# Mutating a nanobody against an anti-sigma regulatory factor

The target is an anti-sigma regulatory factor (Ser/Thr protein kinase) from Nonomuraea.

Target sequence: MKTLRFRLPDLPQVRQFVEEGARGAGMPEEAIADFVIAVNEVATNAVTHGTTDGQVRLWPDGDEIVVEVHDNGIWKPGPMPGSVGGMGLWVARMLALDLSLRVGDHGSTVVMRFQGKG

Starting nanobody, numbered sequentially along the chain: EVQLLESGGGLVQAGDSLRLSCAASGRTSSIYIMGWFRQAPGKEREFVAAITWSGRAAYYADSVKGRFTISRDNAKNTVYLQMNSLKPEDTAIYYCAANDDPYLISSWSAEDVDYWGQGTQVTVSS

All structures here are computed, and each mutation's effect is inferred from those predictions rather than measured.

## Arg56Pro

What is the verdict on Arg56Pro in the binder: tighter, looser or the same binding?

Prediction: Much looser. Arg56, in CDR2, forms a salt bridge with target Asp34. Proline removes the charge and constrains the backbone, and either could explain why the variant cannot be placed reliably on the target. The parent sequence, meaning the best design so far, remains the starting one.

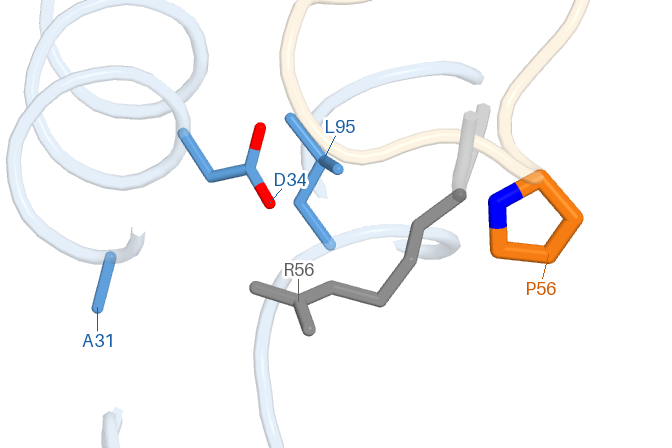
Arg56Pro is overlaid on the parent's pose near target Asp34 and Leu95, with the old side chain gray, the new one orange and target residues blue. In every panel, a dashed line is a polar contact in that particular model; some don't hold up in repeat predictions, and the text doesn't count them.

## Tyr32Trp + Ala57Met + Leu104Asn

If you try Tyr32Trp + Ala57Met + Leu104Asn, what do you anticipate for binding?

Prediction: A steep decline. In the parent sequence, Tyr32 of CDR1 rests against target Ala33 and Ile37, Ala57 of CDR2 against target Met94 and Leu95, and Leu104 of CDR3 against target Glu41. With all three loops changed and no dependable model of the complex, no single mutation can be blamed. All are dropped.

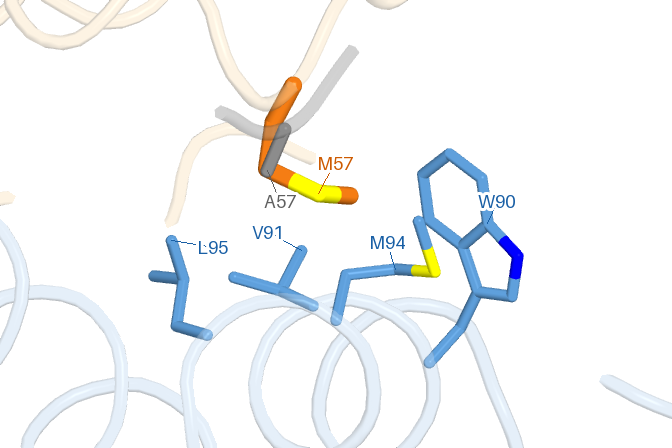
Ala57Met is shown beside target Trp90, Val91, Met94 and Leu95.

## Ala57Asp + Pro102Ile + Ser106Ile

Is Ala57Asp + Pro102Ile + Ser106Ile tolerated without loss of affinity?

Prediction: No, expected affinity falls sharply. In the parent's CDR3, Pro102 lies against target Arg15, Val36 and Ile37 and makes a backbone hydrogen bond to target Asn40, while Ser106 grazes target Glu41. Aspartate at 57 would put a charge beside the target's hydrophobic Met94 and Leu95. That is only one possible cause, since the variant's placement is uncertain. The parent sequence stays.

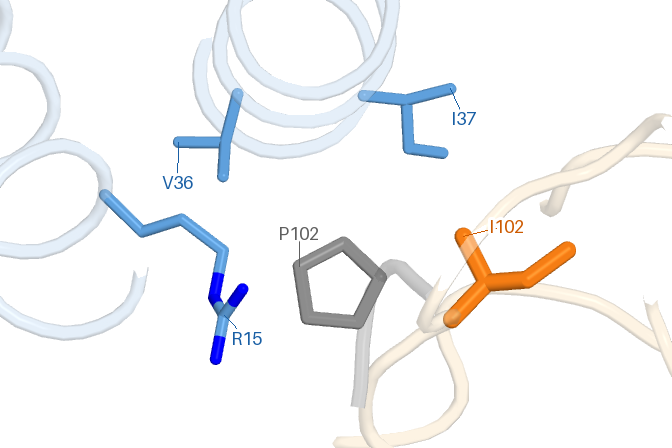
Pro102Ile is overlaid on the parent's pose near target Arg15, Val36 and Ile37.

## Tyr103Val

Does Tyr103Val make binding tighter, looser or the same?

Prediction: Tighter. This CDR3 tyrosine only brushes target Asn40, and valine touches target Asn40 and Glu41 just as lightly. Nearby, binder Ile105 gains a backbone hydrogen bond to target Glu41, while binder Pro102 loses its contact with target Ile37. The smaller, branched residue may therefore help by changing how the loop settles. Val103 is carried forward.

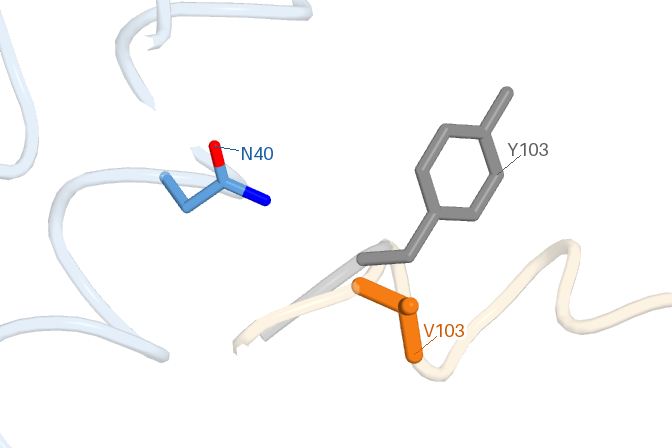
Tyr103Val is shown next to target Asn40.

## Ala57Arg

What would you expect Ala57Arg to do to binding?

Prediction: A large decline. Ala57 holds a small methyl group against target Met94 and Leu95. Arginine is probably too long or too polar for this hydrophobic stretch of helix, and no trustworthy bound arrangement emerges. Alanine stays.

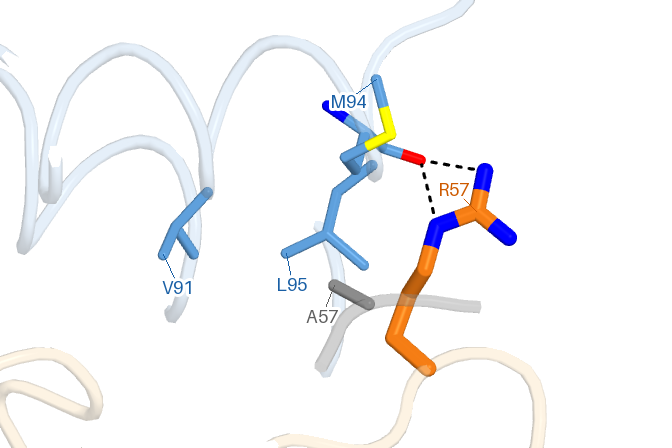
Ala57Arg is shown with target Val91, Met94 and Leu95.

## Arg56Thr

Can the binder take Arg56Thr without losing affinity?

Prediction: No, the computed loss is large. Arg56 now pairs with target Asp34, leans on target Leu95 and hydrogen-bonds to that leucine's backbone. The variant has no reliable placement and is discarded. Threonine lacks proline's ring yet also fares badly, which suggests that arginine's charge and reach are what matter.

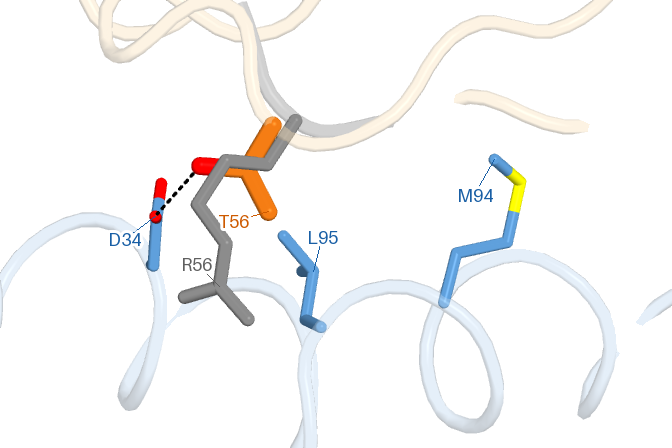
Arg56Thr is shown with target Asp34, Met94 and Leu95.

## Leu104Gln

What is your call on Leu104Gln: tighter, looser or the same?

Prediction: Tighter. Leu104 sits against target Asn40, Glu41 and Thr44, a polar patch to which its side chain can offer no hydrogen bonds. Glutamine keeps contact with target Glu41 and Thr44, and adds hydrogen bonds to the Glu41 backbone and to target Asn45. Its amide appears to suit this surface better, and Gln104 joins the parent sequence.

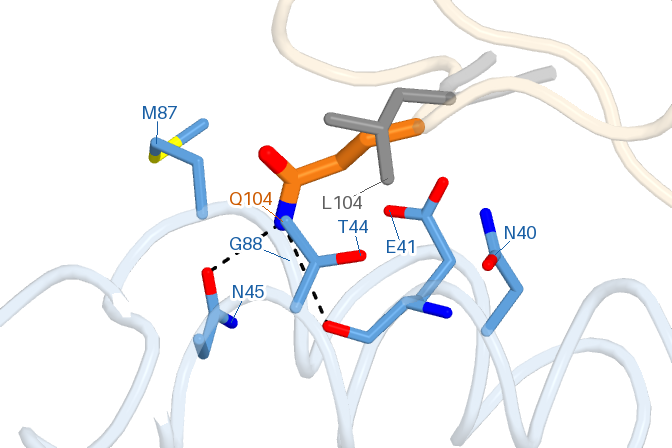
Leu104Gln is shown among target Asn40, Glu41, Thr44 and Asn45.

## Ser106Pro

If you put Ser106Pro into the binder, how should binding respond?

Prediction: A decline. Ser106 by now hydrogen-bonds to target Glu41, whereas proline makes no lasting contact. Binder Gln104 also loses its bond to target Asn45, and binder Ile105 its backbone bond to target Glu41, although binder Pro102 regains target Ile37. Proline cannot donate a hydrogen bond and may also distort the loop. Serine is retained.

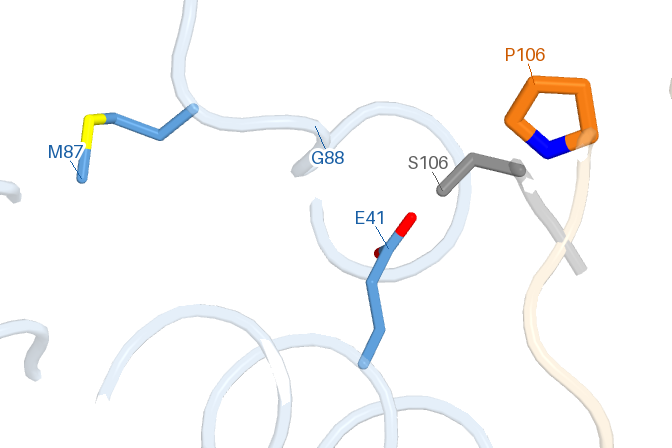
Ser106Pro is shown near target Glu41, Met87 and Gly88.

## Tyr32Lys

Is affinity preserved with Tyr32Lys?

Prediction: Yes, modelled affinity is about unchanged. Tyr32 covers target Ala33, Val36 and Ile37, while lysine only skims Ile37. Binder Thr52 and Pro102 lose contact with target Leu95 and Val36, respectively. New backbone hydrogen bonds, from binder Val103 to target Asn40 and binder Ser106 to target Glu41, may compensate. With no clear gain, the parent sequence is kept.

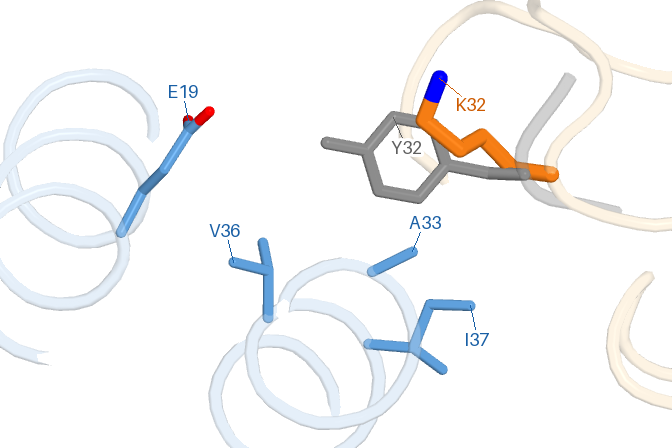
Tyr32Lys is shown with target Ala33, Val36 and Ile37.

## Thr52Ile

Is binding tighter, looser or the same with Thr52Ile?

Prediction: Looser. Both residues at this CDR2 position nestle against target Ile37 and Leu95, and binder Arg56 even gains contact with that leucine. The contacts do not explain the decline. Thr52 stays.

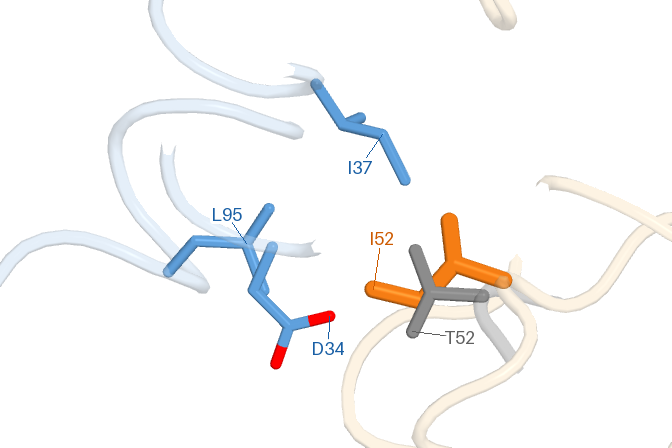
Thr52Ile is shown beside target Asp34, Ile37 and Leu95.

## Pro102Ala + Val103Tyr

What outcome for binding do you anticipate from Pro102Ala + Val103Tyr?

Prediction: A decline. Pro102 meets target Arg15 and Val36, whereas alanine meets target Ile37, and binder position 103 stays at the fringe of the interface. Binder Asp101 gains a salt bridge to target Arg15, but binder Ala57 loses target Met94. Undoing the helpful Tyr103Val plausibly contributes, so the cost of alanine alone is unknown. Neither mutation is kept.

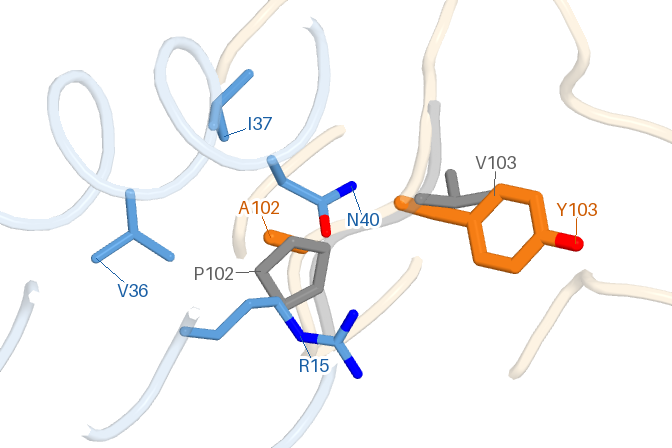
Pro102Ala + Val103Tyr is shown with target Arg15, Val36, Ile37 and Asn40.

## Ala57Ser + Tyr59Arg + Ser106Tyr

Does the binder tolerate Ala57Ser + Tyr59Arg + Ser106Tyr with its affinity intact?

Prediction: No, predicted affinity drops steeply. In CDR2, Ala57 contacts target Met94 and Leu95, and Tyr59 contacts target Val91. The variant brings a hydroxyl and a charge to that hydrophobic patch, and puts a bulky ring in place of the serine that bonds to target Glu41. Any of these could hurt, and the modelled complex is too uncertain to say which. All are set aside.

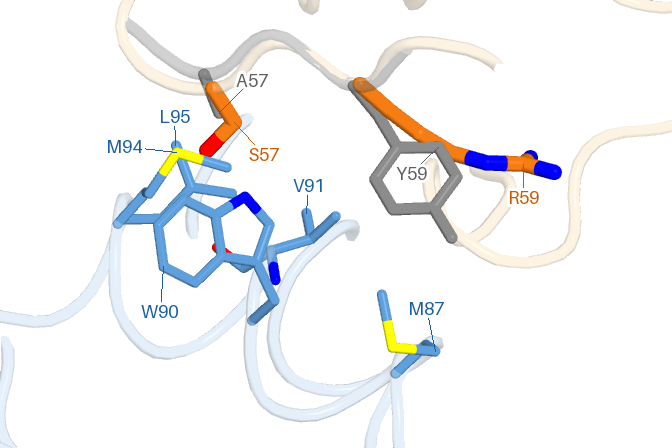
Ala57Ser + Tyr59Arg is overlaid on the parent's pose near target Trp90, Val91, Met94 and Leu95.

## Gln104Gly

What is the verdict on Gln104Gly: tighter, looser or the same?

Prediction: Looser. Glycine gives up the hydrogen bonds to target Asn45 and the Glu41 backbone, along with the contact with target Thr44. Only a faint touch on target Asn40 and Glu41 remains. This supports a direct role for the glutamine side chain, which stays.

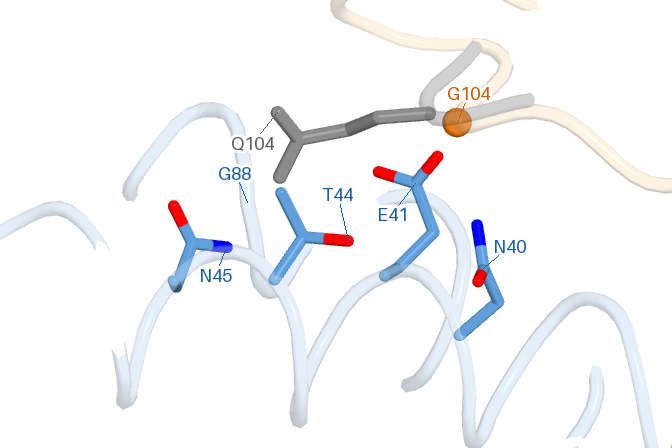
Gln104Gly is shown among target Asn40, Glu41, Thr44 and Asn45.

## Tyr32Val + Pro102Tyr

If you try Tyr32Val + Pro102Tyr, what happens to binding?

Prediction: An improvement. Valine gives up Tyr32's hold on target Ala33, Val36 and Ile37, keeping only a glancing contact with Ile37. Binder Tyr102 spans target Arg15, Val36 and Ile37, where proline reaches only the first two, and binder Ser106 gains a backbone hydrogen bond to target Glu41. The CDR3 ring may take over surface that the CDR1 ring vacates, but the credit belongs to the pair. Both are carried forward.

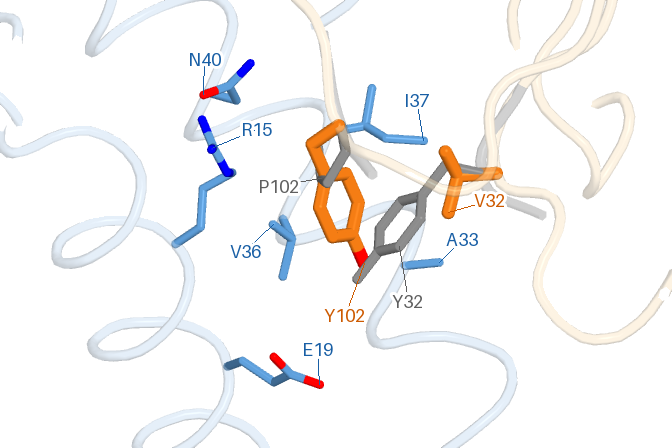
Tyr32Val + Pro102Tyr is shown with target Arg15, Ala33, Val36 and Ile37.

## Ala58Thr + Asp101Glu + Ile105Met

Is Ala58Thr + Asp101Glu + Ile105Met tolerated without loss of affinity?

Prediction: Yes, and computed affinity even improves. In CDR2, Thr58 trades alanine's backbone hydrogen bond to target Trp90 for light contact with target Trp90, Val91 and Met94. In CDR3, neither acid at 101 engages the target steadily. Binder Met105 keeps isoleucine's backbone bond to target Glu41 and its contact with target Val91, but loses target Ile37. These contacts leave the gain unexplained, and all three mutations enter the parent sequence.

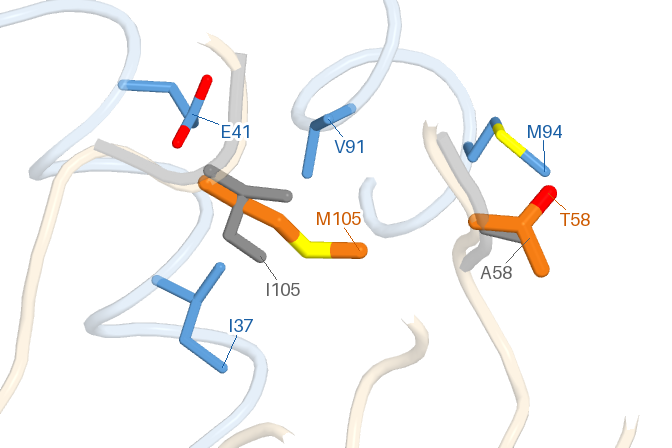
Ala58Thr + Ile105Met is shown with target Ile37, Glu41, Val91 and Met94.

## Thr52Asp

Does Thr52Asp leave binding tighter, looser or the same?

Prediction: Much looser. Thr52 lies against target Ile37 and Leu95. Aspartate would bring a negative charge to these hydrophobic residues, close to the acidic target Asp34, which may be why no convincing complex forms in the model. Threonine is kept.

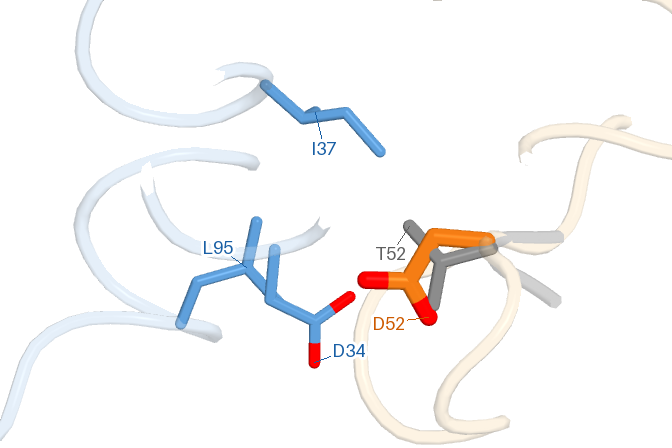
Thr52Asp is overlaid on the parent's pose near target Asp34, Ile37 and Leu95.

## Val32Pro + Tyr102Val + Ser106Ala

How would you expect binding to change with Val32Pro + Tyr102Val + Ser106Ala?

Prediction: A large decline. Binder position 32 remains marginal, and Val102 keeps target Arg15 and Ile37 and adds Asn40, but loses Ala33 and Val36. Binder Ala106 lacks serine's side-chain and backbone hydrogen bonds to target Glu41.

Elsewhere, binder Thr52, Tyr59 and Val103 lose their links to target Leu95, Val91 and Asn40, respectively. A new salt bridge from binder Glu101 to target Arg15 apparently cannot offset such widespread losses, and the variant is dropped.

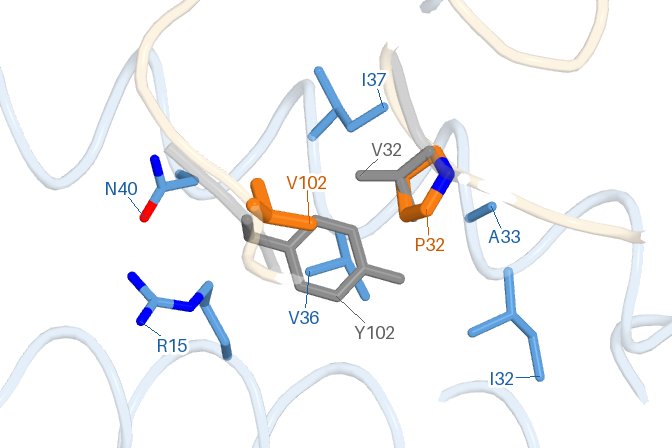
Val32Pro + Tyr102Val is shown with target Arg15, Ala33, Val36, Ile37 and Asn40.

## Ser106Ala

Can Ser106Ala alone be made without costing affinity?

Prediction: No, expected affinity falls. Removing the hydroxyl again costs the hydrogen bonds to target Glu41, and binder Val103 loses its backbone bond to target Asn40. The decline is smaller than in the preceding variant, suggesting that Val32Pro, Tyr102Val or both add harm there. Ser106 stays.

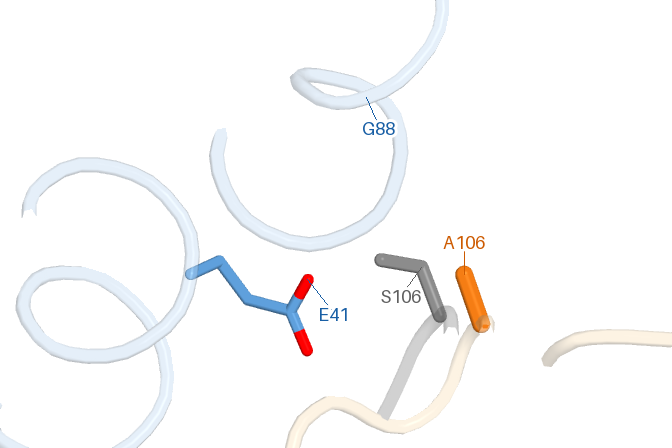
Ser106Ala is shown near target Glu41 and Gly88.

## The resulting design

The best design carries Tyr32Val + Ala58Thr + Asp101Glu + Pro102Tyr + Tyr103Val + Leu104Gln + Ile105Met. It is predicted to bind far better than the starting nanobody, and its interface is modelled with confidence.

Final sequence: EVQLLESGGGLVQAGDSLRLSCAASGRTSSIVIMGWFRQAPGKEREFVAAITWSGRATYYADSVKGRFTISRDNAKNTVYLQMNSLKPEDTAIYYCAANDEYVQMSSWSAEDVDYWGQGTQVTVSS

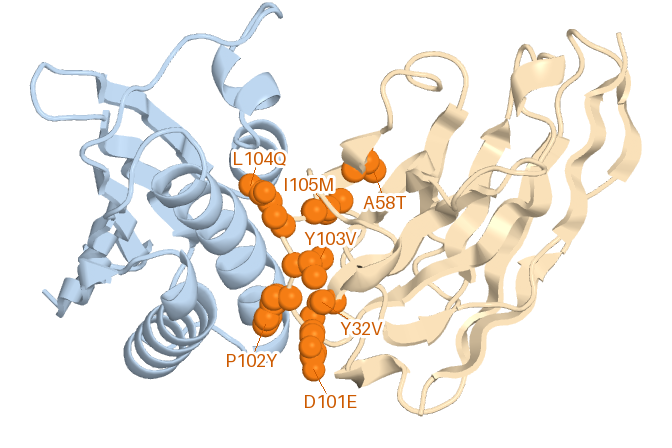
The whole complex is shown with the target pale blue, the binder pale orange and the side chains that differ from the start as orange spheres.

## What does this target want from a binder?

In CDR2, the predictions favor a long, positive Arg56 paired with target Asp34, which also takes a hydrogen bond from binder Ser54. Small, uncharged residues suit the neighboring hydrophobic surface: Thr52 on target Ile37 and Leu95, and Ala57 on target Met94 and Leu95. The binder's aromatic Tyr59 covers target Val91.

In CDR3, they favor tyrosine at 102 across target Arg15, Ala33, Val36 and Ile37, together with a smaller valine at binder position 32. The target's polar Asn40, Glu41 and Asn45 are best met by hydrogen bonds from the binder's Gln104 amide, its Ser106 hydroxyl and its backbone at 103, 105 and 106. Valine is preferred to tyrosine at 103, and a hydrophobic side chain at 105 meets target Val91.

The predictions argue against replacing Arg56, placing a charge at 52 or 57, enlarging Thr52 to isoleucine, or removing the hydrogen-bonding side chains at 104 and 106.